Nanobody swaps against a bacterial ATP synthase delta/epsilon domain

The target was a bacterial ATP synthase F1 complex delta/epsilon subunit N-terminal domain-containing protein.

Target sequence: MKVTILNPKHVLFEGEAKNVFLPGDMAEFELMDYHAPIVSLLKPGNVIVDWKKKIPIKQGMVKFDNNECMILVEE

Starting nanobody, numbered sequentially along the chain: QVQLQESGGGLVQAGGSLRLSCAASGSISSIYTMTWYRQAPGKQREWVATMRSSGGTSYASSVEGRFTLSRDNAKNTVYLQMNSLKPEDTAVYYCNLLSVRGDYWGQGTQVTVSS

Modelled complex:
């Protein structure tokens, strides 16, 4: 899946990834290839790419659709 | 918060076996990785093996076939079975838990393999 992680100033990650762990506001969840479309708010925690790349966040949102994962965050 | 405690280290002769444990306590995410690292004196910390919360495992090439991860979900404990130990396996072994809530480390357990 294509993953893009942005804050207001920078691209924090852009590339292909096998998975993303997300601190969703209702539940923690994992996105992988061909996941159903989802939009979720993100609470404070870590966004984790490919089981190991940690991006700490204070808040954010994710949109997954068409095998593309767009994550907007505040660090 | 999460606390990790390693155990099972010790002194063993080459060719022997040890079983390390990493017990996690506290508020543990349902989505995480638990990873063993090791650090020999004067060397950089190296990755050994990782268990994903889904059950998937991966190993460094230097230990594959000799080391095996397993877990007990009821106890939130990951085990590292270390067989056919070699002197180069001598190190302090560290457990790490990485989740959306935090990045936690144990204090380490010494493994010494004598020739």
């Amino acid at each position: 899946m294509k993953v893009t992680i942005l804050n207001p100033k920078h691209v924090l990650f852009e590339g292909e990834a096998k998975n993303v762990f997300l601190p969703g506001d209702m539940a923690e969840f994992e996105l992988m290839d061909y996941h159903a479309p989802i939009v979720s708010l993100l609470k404070p925690g870590n966004v984790i790419v490919d089981w190991k790349k940690k991006i700490p966040i204070k808040q954010g949102m994710v949109k997954f659709d068409n095998n593309e994962c767009m994550i907007l965050v505040e660090e | 918060q999460v606390q990790l405690q390693e155990s099972g280290g010790g002194l063993v002769q080459a060719g022997g076996s040890l079983r390390l444990s990493c017990a996690a306590s506290g508020s543990i995410s349902s989505i995480y990785t638990m990873t063993w690292y090791r650090q020999a004196p004067g060397k950089q910390r190296e990755w050994v093996a990782t268990m994903r919360s889904s059950g998937g495992t991966s190993y460094a090439s230097s230990v594959e076939g000799r080391f095996t991860l397993s877990r007990d979900n009821a106890k939130n404990t990951v085990y590292l079975q270390m067989n056919s130990l070699k002197p180069e396996d001598t190190a302090v072994y560290y457990c790490n838990l990485l989740s959306v809530r935090g990045d936690y480390w144990g204090q380490g357990t010494q493994v010494t393999v004598s020739s």

All structures here were computed, not measured, so read every effect on binding as a prediction.

The first candidate was G102R, at a CDR3 glycine that only grazed the target's Asn46. Its predicted binding trailed far behind that of the starting design, which remained the parent. No reliable pose emerged, perhaps because the loop needed glycine's flexibility or had no room for arginine.

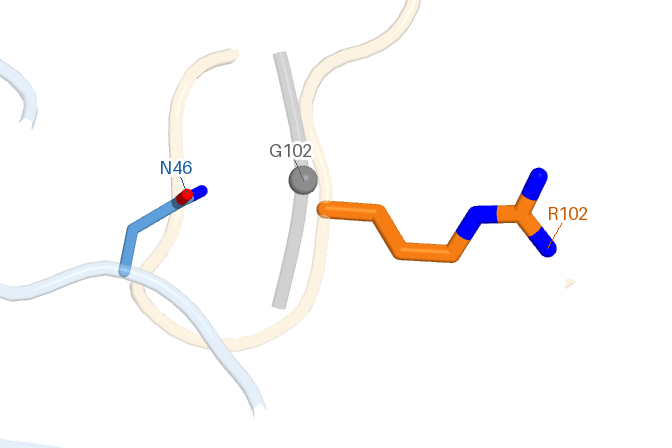
G102R beside target Asn46, with the old side chain gray, the new one orange and the target blue. The close-ups each come from a single predicted structure, whose polar contacts are dashed; the text follows the consensus of the predictions, so the two can differ.

Next came S30N in CDR1, where serine brushed the target's Glu28. In the model it appeared to have no real effect on binding, and it was not kept. Asparagine was just as peripheral, which probably explained the tolerance, although the binder's Ile31 lost its packing against Glu28.

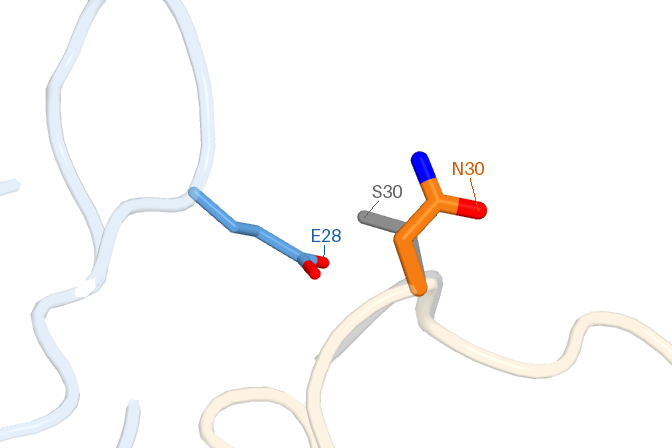
S30N beside target Glu28.

I31Y and R101Y were tried together. Ile31 in CDR1 had rested against the target's Phe21, Glu28 and Phe29, while Arg101 in CDR3 formed a salt bridge with Glu28. The pair seemed to leave predicted affinity higher, and this candidate became the parent. Both tyrosines lay against Glu28, and Tyr31 also met Phe21. The binder's Ser30 gained a backbone hydrogen bond to Glu28, its Ser54 reached target Trp51, and its Leu98 left target Lys52. An aromatic ring beside Phe21 plausibly helped, but this candidate could not separate the two swaps.

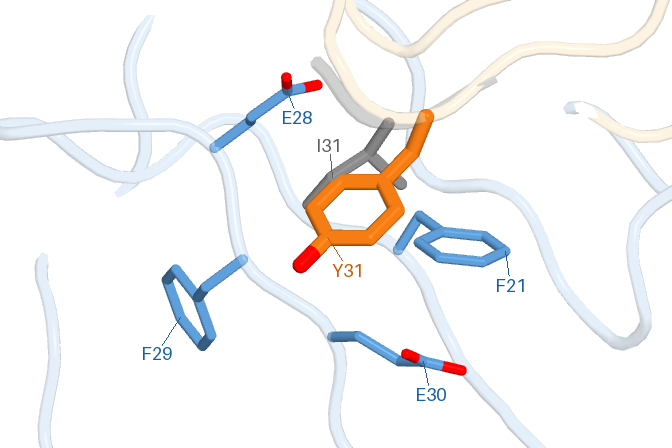
I31Y with target Phe21, Glu28, Phe29 and Glu30.

T33I replaced a CDR1 threonine that leaned on the target's Trp51. The computed outcome was a gain in binding, and the swap was carried forward. Isoleucine kept Trp51 and also reached the target's Phe21 and Ile48, while the binder's Ser54 lost touch with Trp51. A longer, wholly nonpolar side chain likely suited this hydrophobic patch better than one bearing a hydroxyl.

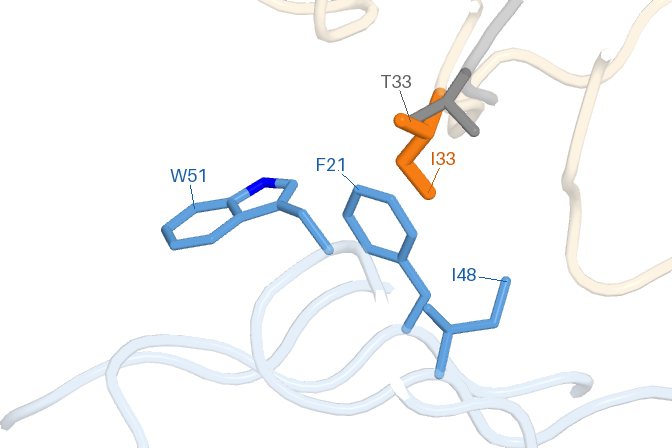
T33I with target Phe21, Ile48 and Trp51.

R52N changed the CDR2 arginine lying against the target's Trp51. Here predicted binding worsened, so the parent stood. Asparagine still touched the tryptophan, but it probably could not match arginine's long chain and positively charged guanidinium, both good partners for an indole ring.

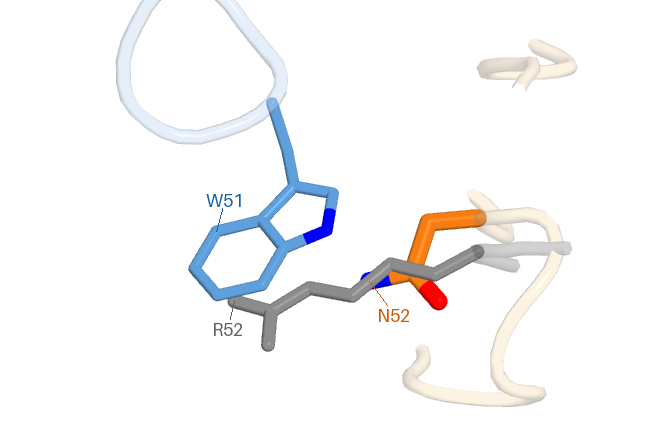
R52N beside target Trp51.

I33F went back to the isoleucine nestled among the target's Phe21, Ile48 and Trp51. Modeled binding by this variant fell far short of the parent's, and Ile33 stayed. The nanobody could not be placed with confidence, which suggested that a rigid phenyl ring was too bulky for the space, however hydrophobic.

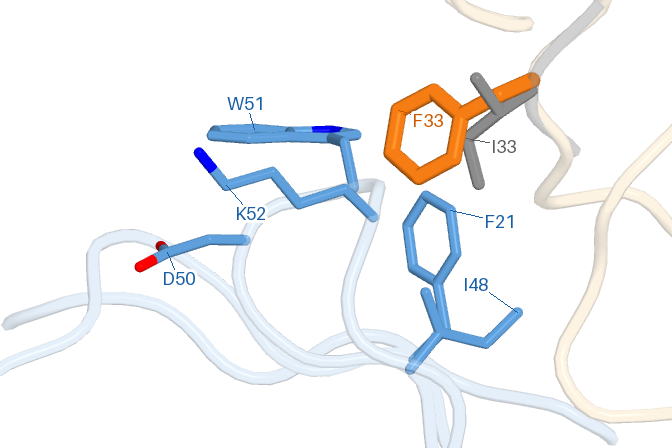
I33F laid onto the parent's pose, with target Phe21, Ile48, Asp50, Trp51 and Lys52.

Y32K altered a CDR1 tyrosine that hardly reached the target's Phe21. It appeared to impair predicted binding and was dropped. Lysine made the same marginal contact, so the interface did not explain the loss. The ring may have been supporting the loop itself.

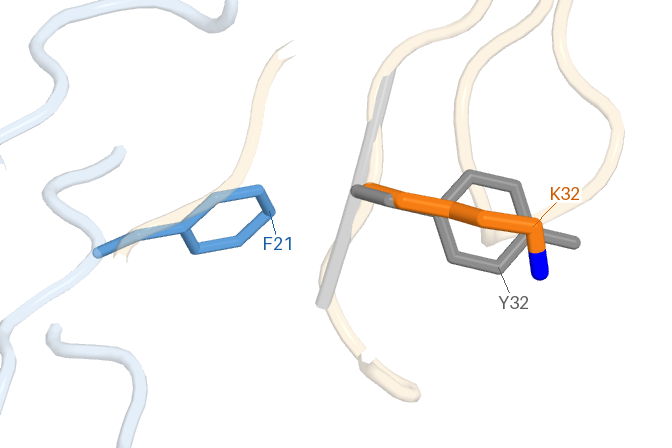
Y32K beside target Phe21.

Y32F was then paired with R52A, changing the residues that skimmed target Phe21 and rested on target Trp51, respectively. Together they seemed to leave computed affinity lower, and neither was kept. Phe32 remained at the fringe of Phe21, while Ala52 scarcely reached Trp51. Lost tryptophan packing was the likelier cause, though neither swap was tested alone.

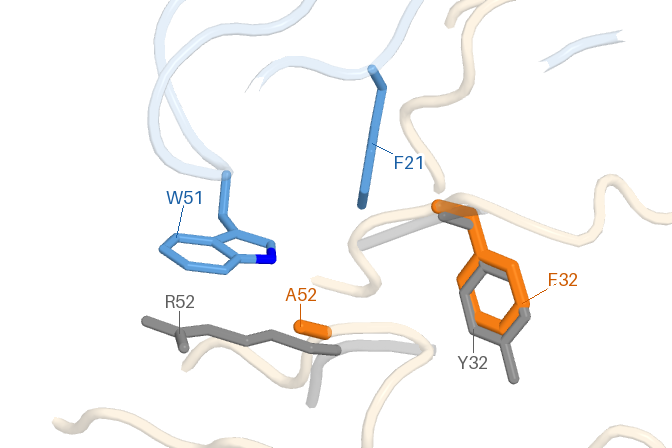
R52A and Y32F with target Phe21 and Trp51.

Another candidate combined Y32R with S99A. Tyr32 had lightly touched the target's Phe21, and Ser99 in CDR3 made a backbone hydrogen bond to the target's Asn46. The predicted result was a large loss of binding, leaving the parent in place. There was no dependable pose to inspect. Alanine can still hydrogen bond through its backbone, so a change in the shape of either loop was one possible explanation.

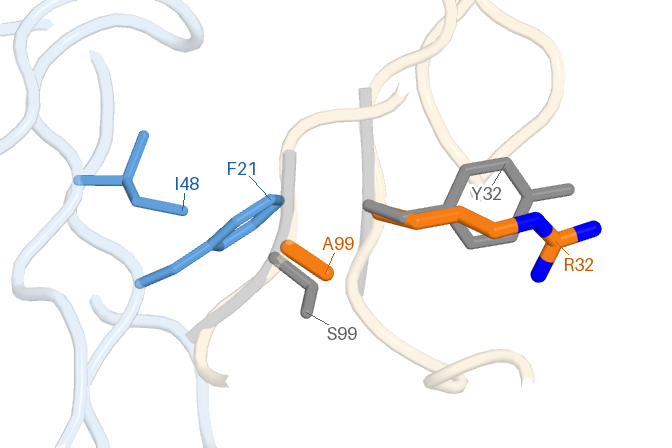
S99A and Y32R with target Phe21 and Ile48.

Y31P replaced a tyrosine that, in the current parent, spread across the target's Phe21, Glu28, Phe29 and Glu30. With this swap, modeled binding worsened sharply, and it was discarded. No convincing complex was found. Proline removed the broad aromatic surface and restricted the backbone, and either could have mattered.

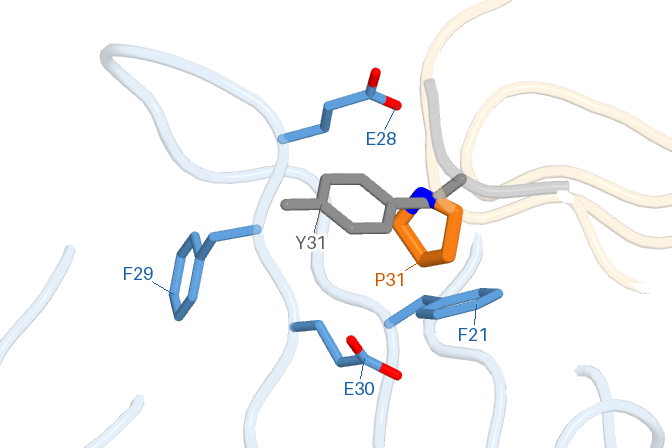
Y31P laid onto the parent's pose, with target Phe21, Glu28, Phe29 and Glu30.

I33V trimmed one carbon from the side chain contacting the target's Phe21, Ile48 and Trp51. Predicted binding resembled that of the parent, which was retained. Valine kept only Trp51, while the binder's Tyr101 picked up a hydrogen bond to target Glu28. That bond may have compensated, or a nonpolar, branched side chain may have mattered more than extra reach.

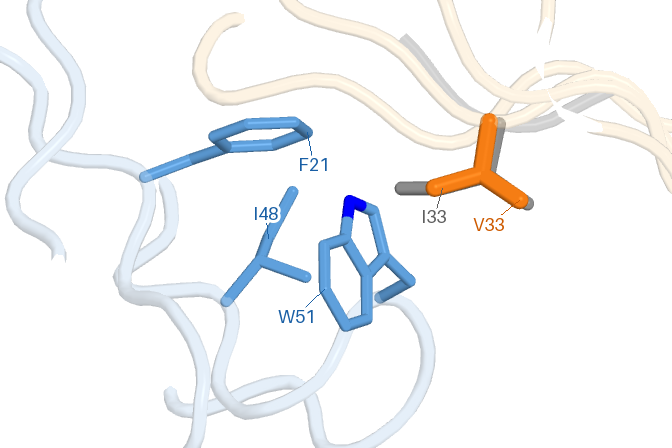
I33V with target Phe21, Ile48 and Trp51.

R52S put serine in place of the arginine on target Trp51. It appeared to weaken computed binding and was not adopted. Serine made only glancing contact, consistent with the tryptophan favoring a long partner.

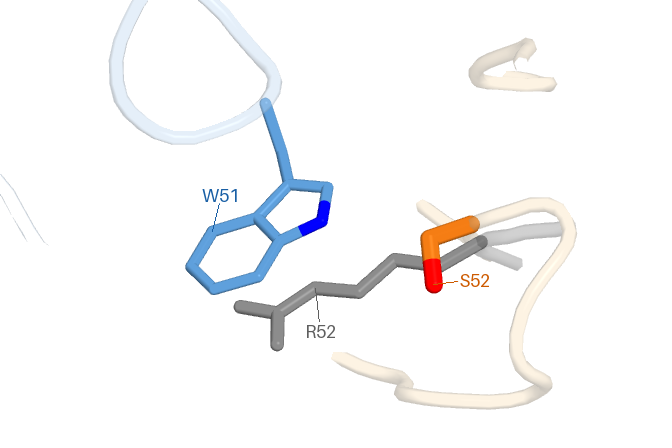
R52S beside target Trp51.

Y31I restored the original isoleucine where tyrosine covered the target's Phe21, Glu28, Phe29 and Glu30. It seemed to leave expected affinity far lower, so Tyr31 stayed. The model gave no trustworthy pose. This single swap pointed to the value of the broad ring, although Ile31 had supported a pose in the starting design.

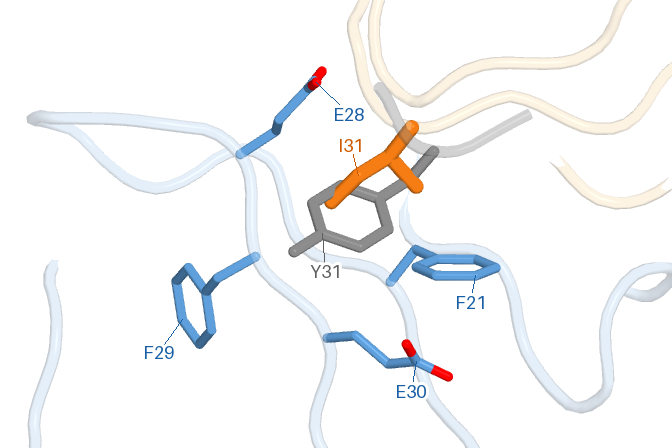
Y31I with target Phe21, Glu28, Phe29 and Glu30.

Y31I was also tried with R52K, exchanging both that same tyrosine and the arginine against target Trp51. The outcome was a predicted loss of binding, and the parent was unchanged. Ile31 contacted the target's Phe21, Glu28 and Trp51, and the binder's Lys52 and Ser54 also met Trp51, but its Ile33 lost target Phe21 and Ile48. Poorer hydrophobic packing may have been the cost. The contacts did not show why the pair fared less badly than Y31I alone.

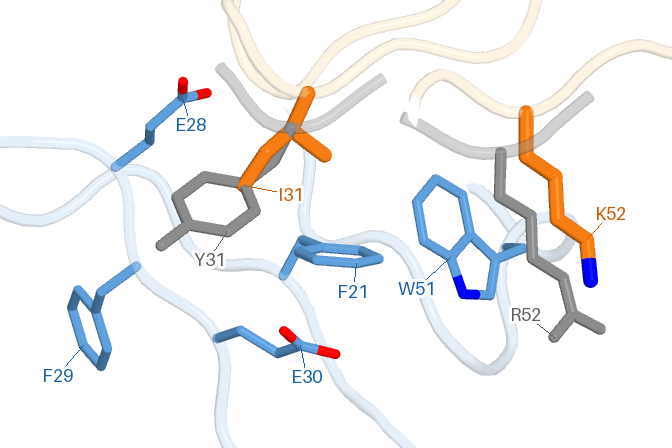
Y31I and R52K with target Phe21, Glu28, Phe29, Glu30 and Trp51.

R52L and S99G changed the arginine on target Trp51 and the serine with a backbone hydrogen bond to target Asn46. For this pair, computed binding became much worse, and both were set aside. The pose was too uncertain to assign blame. Leucine lacked arginine's charge, and glycine may have loosened CDR3.

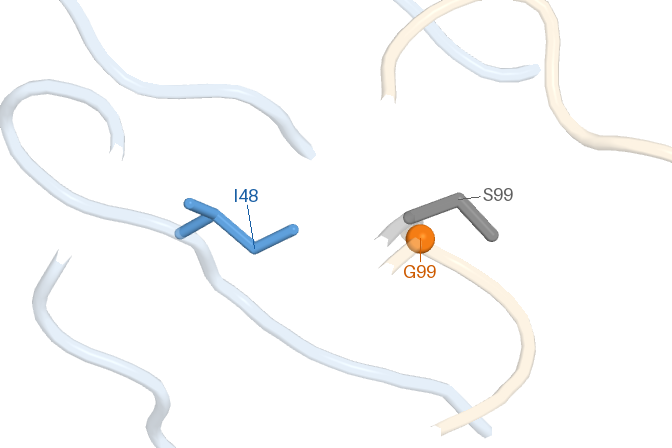
S99G beside target Ile48.

R52G came with Y101L, at residues that lay against the target's Trp51 and Glu28, respectively. Predicted binding lagged far behind the parent's, so neither was taken up. Gly52 hardly met Trp51, Leu101 only brushed Glu28 and target Asn46, and the binder's Ile33 lost target Ile48. Thinning the packing in separate parts of the interface probably added up.

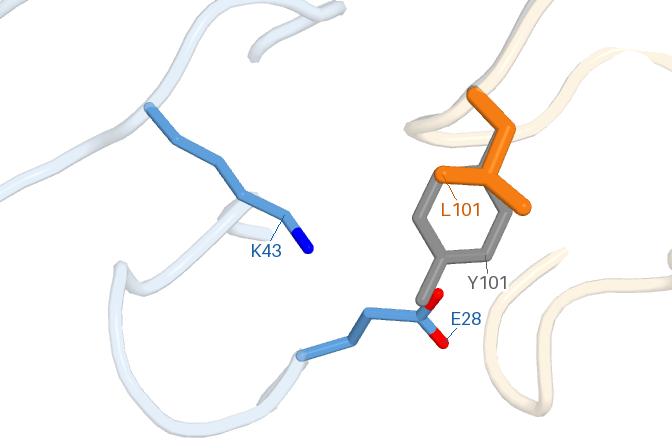
Y101L with target Glu28 and Lys43.

Y101R put the original arginine back where tyrosine rested on the target's Glu28. It appeared to improve modeled binding and gave the new parent. Arginine kept the packing and restored the salt bridge, while the binder's Ser30 lost its backbone hydrogen bond to Glu28. Charge pairing likely outweighed that loss, which also suggested that I31Y had driven the earlier gain from I31Y with R101Y.

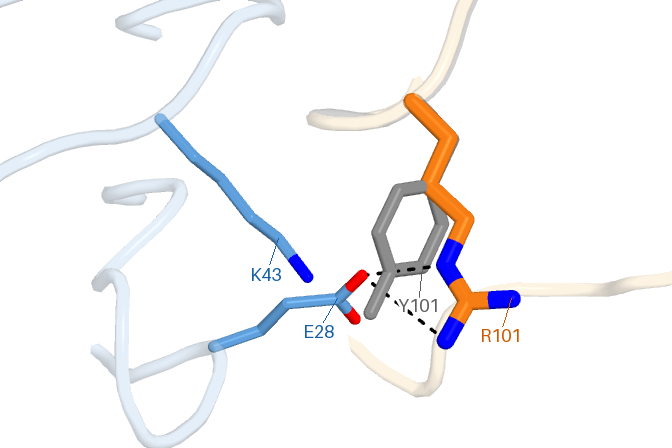
Y101R with target Glu28 and Lys43.

That candidate was the best overall. It differed from the start only by I31Y and T33I, had a confidently modeled interface, and was predicted to bind far better.

Final nanobody: QVQLQESGGGLVQAGGSLRLSCAASGSISSYYIMTWYRQAPGKQREWVATMRSSGGTSYASSVEGRFTLSRDNAKNTVYLQMNSLKPEDTAVYYCNLLSVRGDYWGQGTQVTVSS

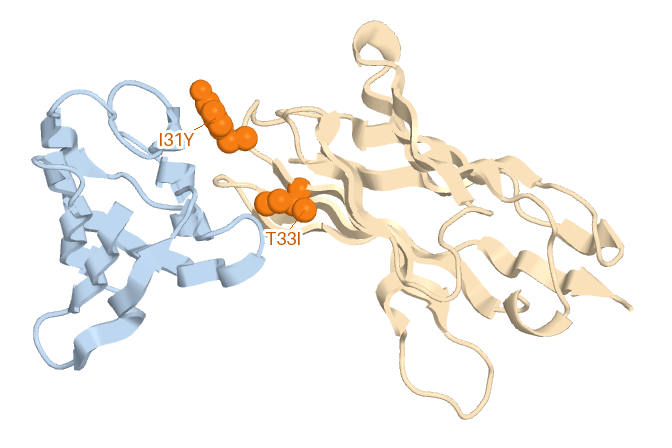
The whole final complex, with the target pale blue, the binder pale orange and the side chains changed by I31Y and T33I as orange spheres.

For this target, the predictions favored a binder with tyrosine at 31 to cover the target's Phe21 and Glu28 through Glu30, and a branched aliphatic residue at 33, isoleucine or about equally valine, at the patch formed by target Phe21, Ile48 and Trp51. They favored arginine both at 52, against target Trp51, and at 101, paired with target Glu28.

The binder's Ser99 and Val100 made backbone hydrogen bonds to target Asn46, its Leu98 and Val100 supplied nonpolar packing, its Ser29 hydrogen bonded to target Glu28, and its Asp103 formed a salt bridge with target Lys54, though none was tested alone. The predictions argued against phenylalanine at binder position 33, proline or isoleucine at 31, short side chains at 52, a positive charge at 32 and arginine at 102. Tyr32 and Gly102 seemed worth keeping even though they scarcely touched the target.